User: Here is the target, an archaeal PepSY domain-containing protein: MEAEEALDKAIEFLEKRAGYYFHRLESISLKEGVWIIRFDVGIFAKEVVEVRIDDKTGRVIGFGKISRGA

And here is the starting binder, a nanobody: QVQLVESGGGLVQAGGSLRLSCAASGRTSNLKAIGWFRQAPGKERESVAAISWSGGSTHYADSVKGRFTISRDNSKNTVYLQMNSLKPEDTAVYYCAASFKSNSYSDRYYVYWGQGTQVTVSS

What is the site like?

Expert: On the target, it combines helical residues Ala3, Glu4, Leu7, Asp8 and Ile11, strand residues Arg24, Leu25, Glu26, Ser27, Ile28 and Phe39, and loop residues Glu2 and His23. The starting nanobody has no reliable placement on the target. All structures and outcomes here are computed predictions, not measurements. Numbering runs sequentially along each chain rather than following an antibody scheme.

User: Comparing each trial with the best design so far, what does the binder substitution Arg108Asn do?

Expert: Computed binding goes down. This puts a short, neutral amide in place of a long, positive side chain in the CDR3 loop. Neither version docks convincingly, so contacts cannot explain the drop.

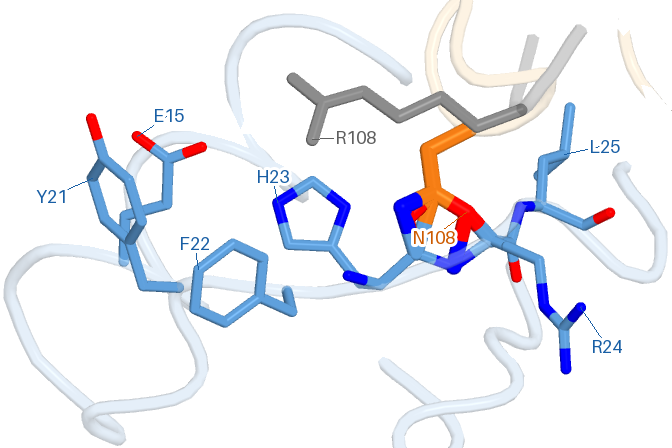
Arg108Asn, with the old side chain gray, the new one orange and target residues, including His23, Arg24 and Leu25, blue. Dashes in these pictures mark polar contacts in a single prediction; only those that persist from model to model count as bonds in the text.

User: What about Phe100Tyr/Ser102Asn?

Expert: The pair is predicted to be deleterious. CDR3 gains a ring hydroxyl and a larger polar side chain, but the binder's position stays uncertain and the two effects cannot be separated.

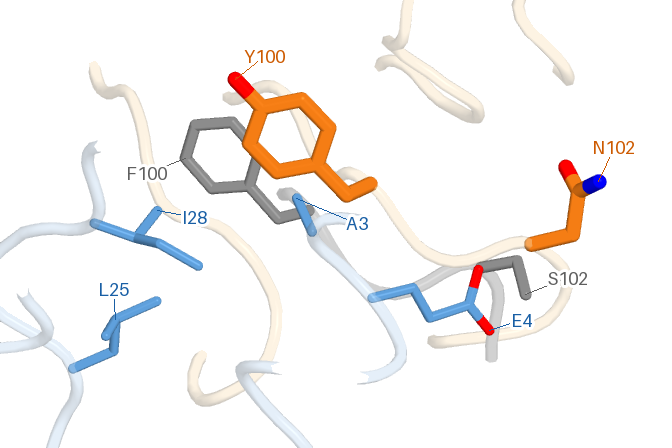
Phe100Tyr/Ser102Asn with target Ala3, Glu4, Leu25 and Ile28.

User: And Arg108Leu/Tyr109Met?

Expert: Computed binding goes down. Making these CDR3 neighbours nonpolar yields no dependable interface to interpret.

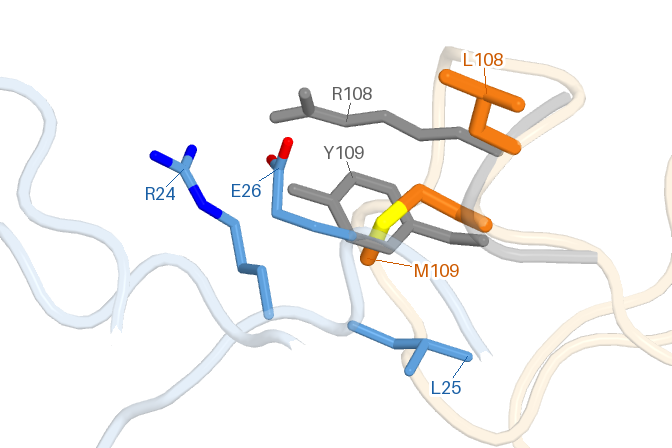
Arg108Leu/Tyr109Met with target Arg24, Leu25 and Glu26, the old binder overlaid on the new pose.

User: How does Asn30Arg/Ser102Asn fare?

Expert: It is predicted to be deleterious. It adds positive charge to CDR1 and an amide to CDR3, with docking still unresolved. Both pairs containing Ser102Asn do worse, but neither isolates it.

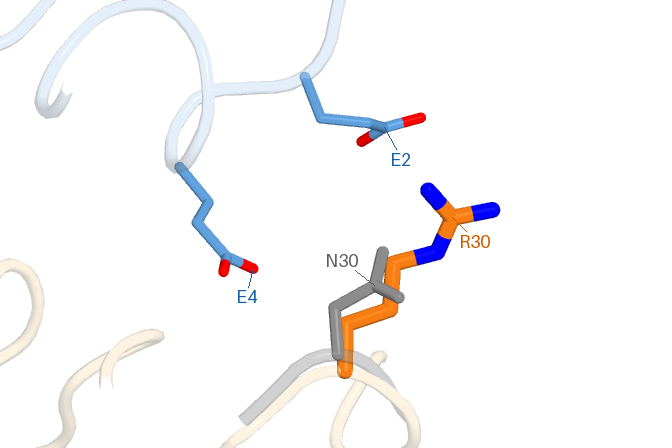
Asn30Arg with target Glu2 and Glu4, the old binder overlaid on the new pose.

User: What does Val111Phe do?

Expert: Computed binding goes down. An aromatic ring replaces a small branched side chain late in CDR3, and no trustworthy contacts show why that hurts.

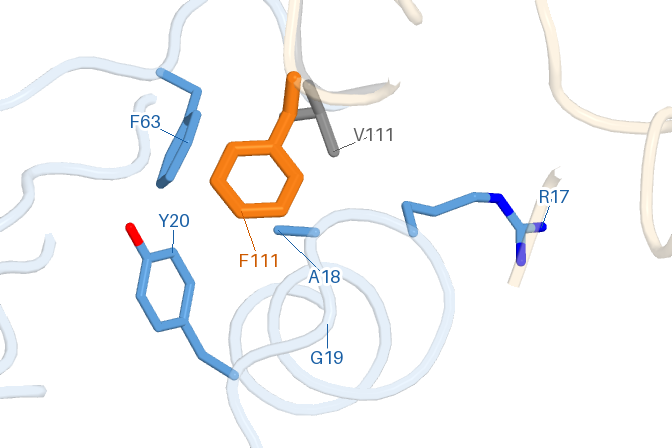
Val111Phe with target Arg17, Tyr20 and Phe63, the old binder overlaid on the new pose.

User: And Arg108Lys?

Expert: This is predicted to be deleterious. Lysine keeps the positive charge in a smaller group, and the binder still lacks a clear placement.

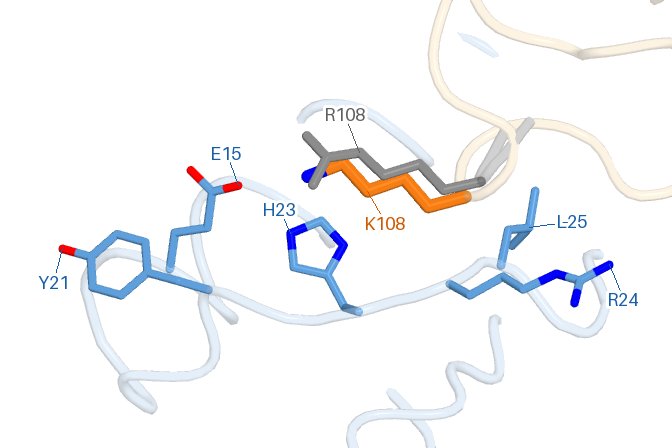
Arg108Lys with target Glu15, His23, Arg24 and Leu25.

User: What happens with Tyr109Leu?

Expert: Computed binding goes down. CDR3 loses an aromatic ring and its hydroxyl, though the complex is too uncertain to say what they contribute.

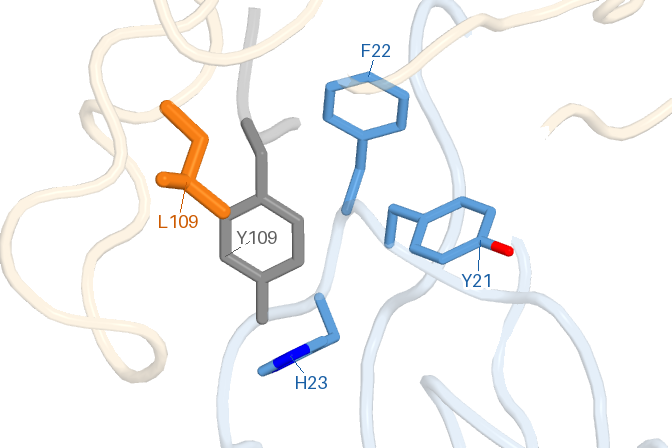
Tyr109Leu with target Tyr21, Phe22 and His23, the old binder overlaid on the new pose.

User: And Phe100Leu?

Expert: It is predicted to be deleterious. This CDR3 position stays hydrophobic but loses its ring, again without a credible interface to explain the result. The starting sequence remains the best design so far.

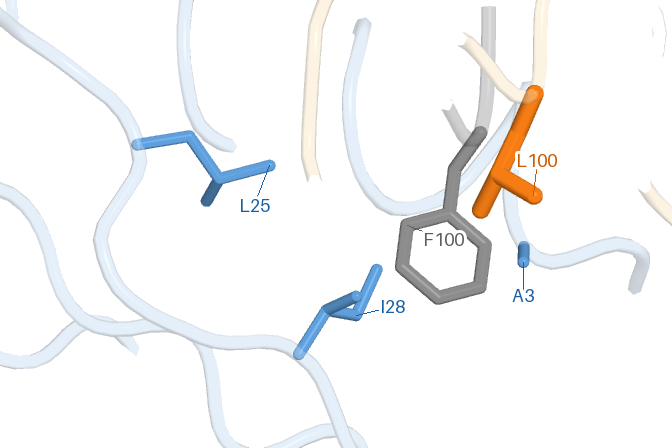
Phe100Leu with target Ala3, Leu25 and Ile28.

User: What about Arg108Gln?

Expert: Computed binding goes up sharply, and this becomes the best design so far. Where the arginine version has no settled position, the binder now docks in a defined way. Its Gln108 hydrogen-bonds to the backbone of target His23, while its own backbone hydrogen-bonds to that of target Leu25, much as neighbouring strands pair.

Glutamine probably offers the right combination of polarity and reach. Arginine and lysine would bring positive charge near target Arg24, while asparagine has the same neutral amide but may be too short by one methylene.

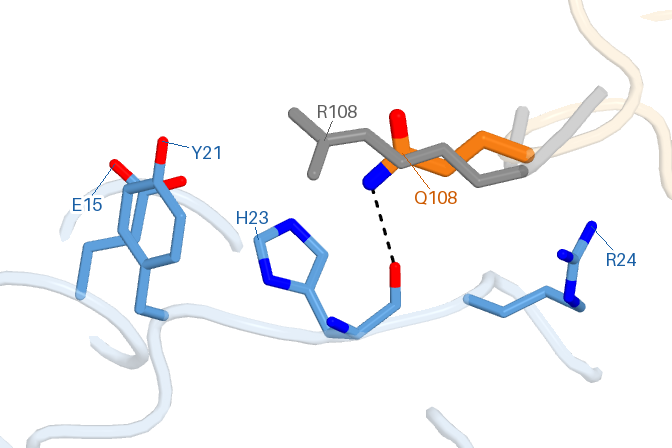
Arg108Gln with target Glu15, Tyr21, His23 and Arg24.

User: With Gln108 carried forward, what does Tyr109Trp do?

Expert: It is predicted to be strongly deleterious. Binder Tyr109 rests against target Ile11 and His23 and hydrogen-bonds to that histidine. With tryptophan, the defined docking is lost, perhaps because the larger ring system fits poorly and lacks the hydroxyl.

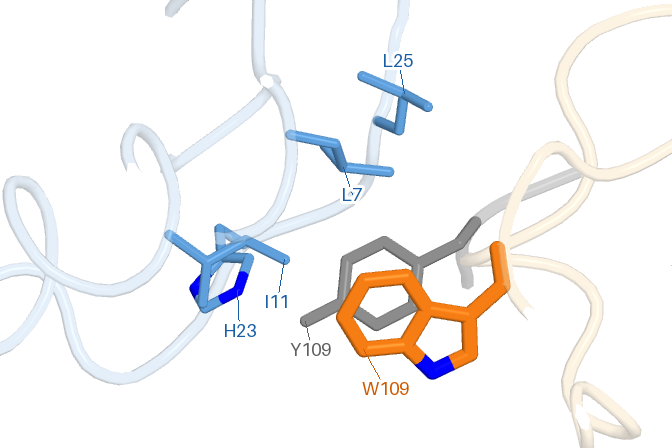
Tyr109Trp overlaid on the earlier design's pose, with target Leu7, Ile11, His23 and Leu25.

User: And Asp107Trp?

Expert: Computed binding goes down steeply. Asp107 in CDR3 forms a salt bridge with target Arg24. Bulky, neutral tryptophan cannot supply that charge pairing, a likely reason the placement becomes unreliable.

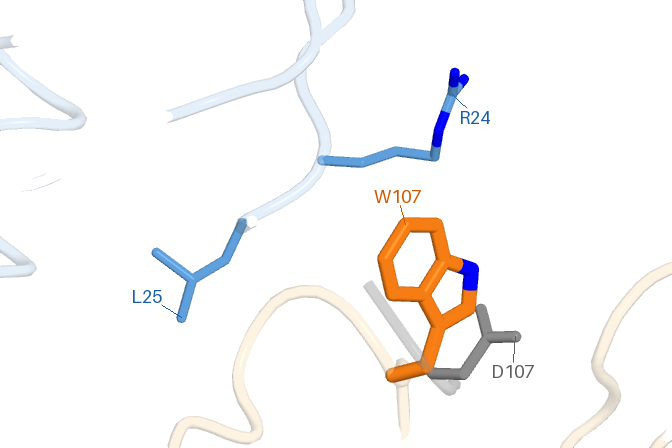
Asp107Trp with target Arg24 and Leu25.

User: How does Tyr109Met fare?

Expert: Computed binding goes down a long way. Methionine is flexible and lacks both the ring and the hydroxyl that tyrosine presents to target Ile11 and His23, and no dependable interface remains. Together with the tryptophan result, this suggests that hydrophobicity alone is not enough here.

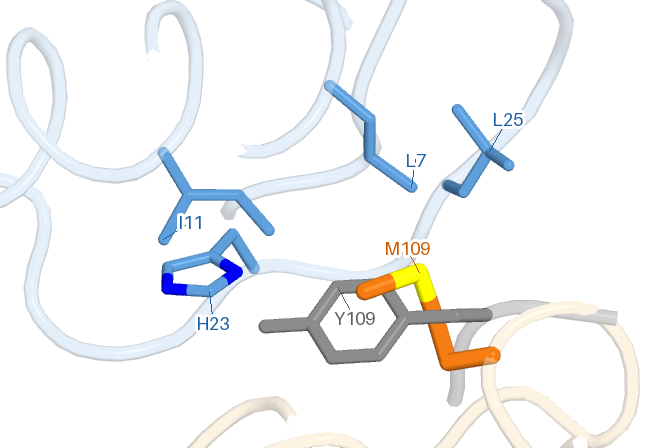
Tyr109Met with target Leu7, Ile11, His23 and Leu25.

User: What about Lys32Arg/Ile34Met?

Expert: This CDR1 pair is predicted to be beneficial, and both substitutions are carried forward. Binder Lys32 forms a salt bridge with target Glu2 and lies against Glu4. Arg32 keeps those contacts and also forms a salt bridge with Glu4. Nearby, binder Asn30 gains a hydrogen bond to the backbone of target Ala3.

Arginine's broad guanidinium group plausibly spans the acidic residues better than lysine's amine. Neither isoleucine nor methionine at binder position 34 keeps steady contact with the target, but an indirect effect is possible, so the credit belongs to the pair.

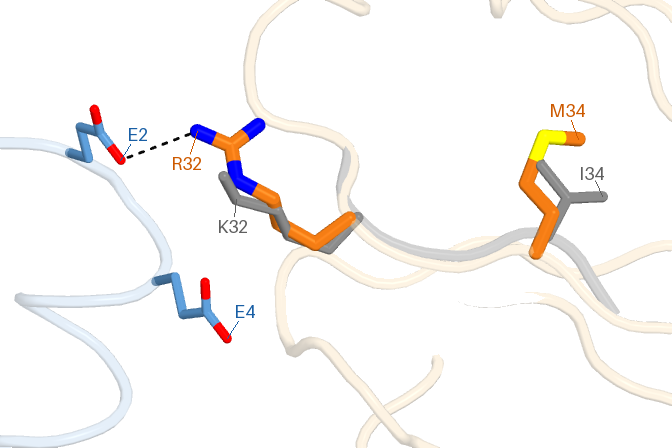
Lys32Arg/Ile34Met with target Glu2 and Glu4.

User: What does Val111Leu do?

Expert: It is predicted to be strongly deleterious. Binder Val111 sits against target Leu25 and Glu26, whereas the leucine version has no reliable placement. The contacts do not explain so large an effect from so modest a change.

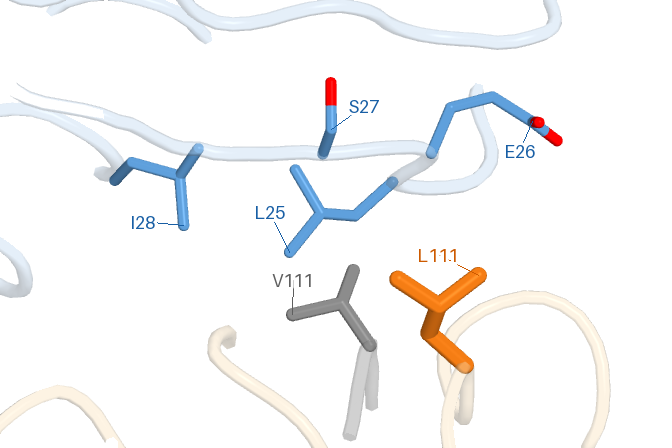
Val111Leu with target Leu25, Glu26, Ser27 and Ile28.

User: And Ser102His?

Expert: Computed binding goes down sharply. Binder Ser102 hydrogen-bonds to target Glu4 through both its backbone and its side chain. With histidine the docking becomes uncertain, possibly because a ring cannot fit the close arrangement that a small hydroxyl allows.

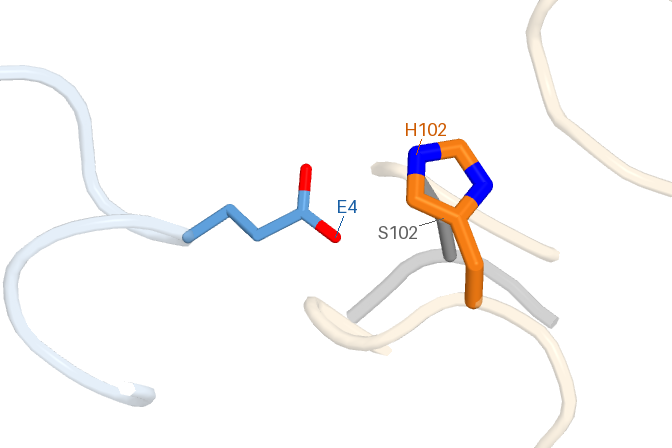
Ser102His overlaid on the earlier design's pose, with target Glu4.

User: What happens with Leu31Asn?

Expert: Computed binding goes up, and Asn31 joins the best design so far. Neither residue at this CDR1 position makes lasting contact with the target. Elsewhere, binder Asn30 loses its hydrogen bond to target Ala3, and binder framework residue Arg45 is no longer close to target Arg24.

Less repulsion between those arginines might help, as might a polar residue's influence on the loop, but no direct contact accounts for the gain.

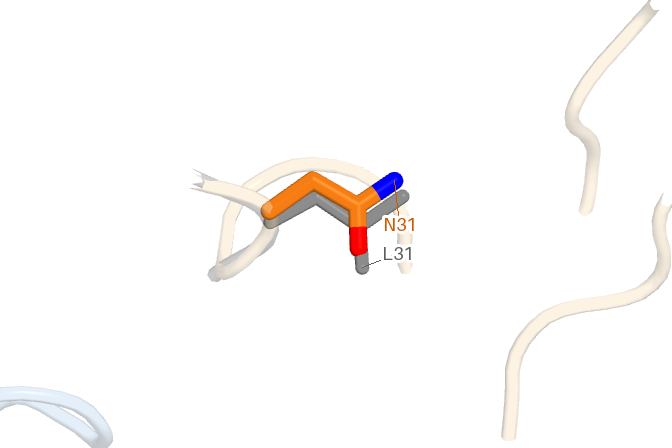
Leu31Asn, with no target residue close enough to be drawn.

User: What does Val111Leu do now that Asn31 is present?

Expert: It is predicted to be about neutral, so valine stays. Here binder Val111 touches target Leu25, while leucine also reaches Glu26 and Ser27. Touching more of the strand brings no clear advantage. The same substitution is very costly in the design with Leu31, so its effect depends on the rest of the binder.

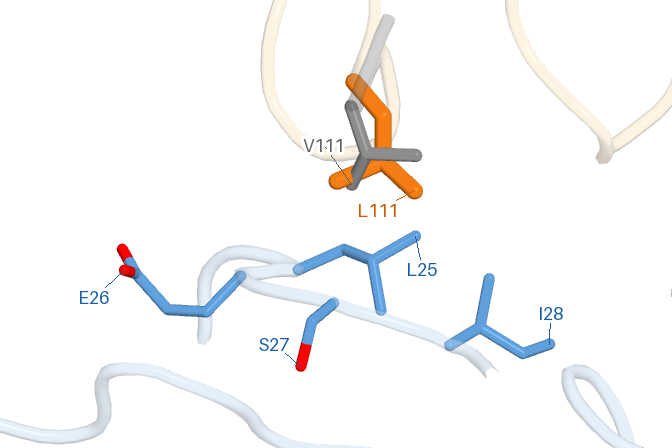
Val111Leu in the Asn31 design, with target Leu25, Glu26, Ser27 and Ile28.

User: How about Gln108Tyr?

Expert: Computed binding goes down steeply. Binder Gln108 hydrogen-bonds to the target backbone at His23 and Leu25, and with tyrosine no convincing docking remains. The rigid ring may disrupt the close approach of the chains while removing the amide.

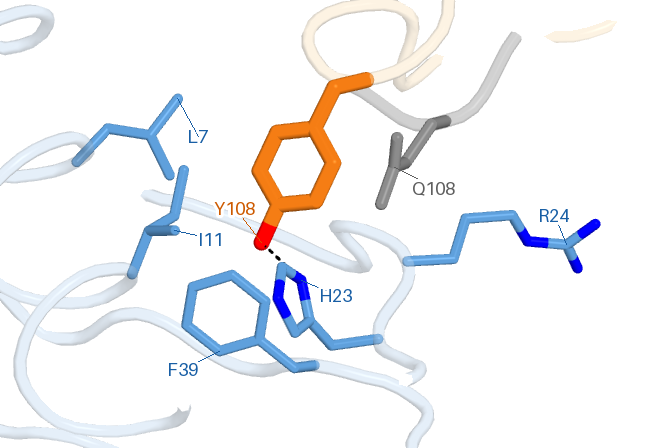
Gln108Tyr with target Leu7, Ile11, His23, Arg24 and Phe39.

User: And Asp107Leu?

Expert: It is predicted to be strongly deleterious. The salt bridge to target Arg24 is removed, and the binder loses its defined position. Leucine is much closer to aspartate in size than tryptophan is, so the missing charge is the likelier shared cause.

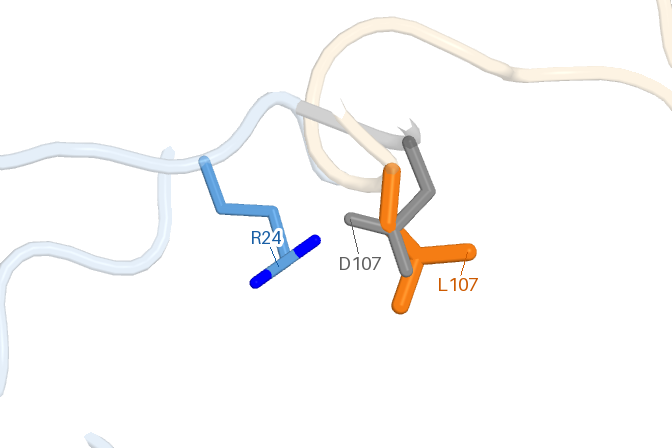
Asp107Leu overlaid on the earlier design's pose, with target Arg24.

User: Where does that leave the design?

Expert: The overall best carries Leu31Asn/Lys32Arg/Ile34Met/Arg108Gln. Its computed binding is far above that of the start, and its interface is confidently predicted.

Its sequence is: QVQLVESGGGLVQAGGSLRLSCAASGRTSNNRAMGWFRQAPGKERESVAAISWSGGSTHYADSVKGRFTISRDNSKNTVYLQMNSLKPEDTAVYYCAASFKSNSYSDQYYVYWGQGTQVTVSS

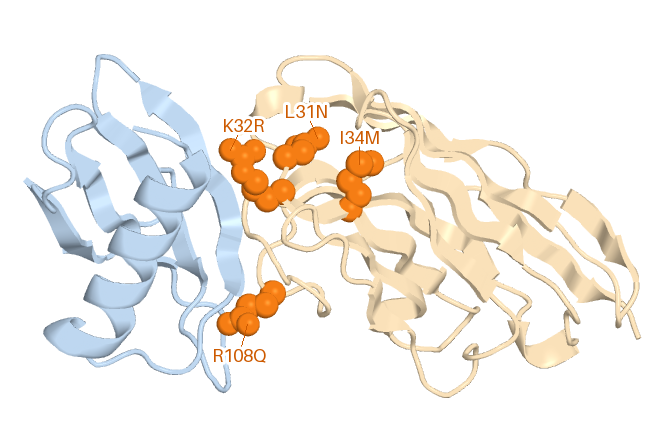
The final complex, with the target pale blue, the binder pale orange and side chains that differ from the start as orange spheres.

User: What does this target want from a binder?

Expert: The predictions favor a CDR3 that lies along the target's strand. At its centre, binder Gln108 bonds to the target backbone at His23 and Leu25, and a neutral amide of that length does best among the side chains tried. On either side, they favor acidic Asp107 facing target Arg24 and aromatic Tyr109 against target Ile11 and His23. Compact Val111 is sufficient against target Leu25.

Toward the target's acidic N-terminus, they favor small, polar Ser102 bonding to target Glu4, and positive Arg32 pairing with target Glu2 and Glu4, though Arg32 is assessed only alongside Met34. Asparagine is preferred to leucine at binder position 31 despite making no steady contact.

Binder Phe100 covers target Ala3 and Ile28, binder Lys101 lies across target Leu7 and Ile11 while pairing with Asp8, and binder Asn30 touches target Ala3. These positions are not varied in a well-docked design, so their preferences are less certain.

The predictions argue against positive, shorter or aromatic side chains at binder position 108, hydrophobic replacements for Asp107, tryptophan or nonaromatic replacements for Tyr109, and histidine at 102. Enlarging Val111 is neutral at best.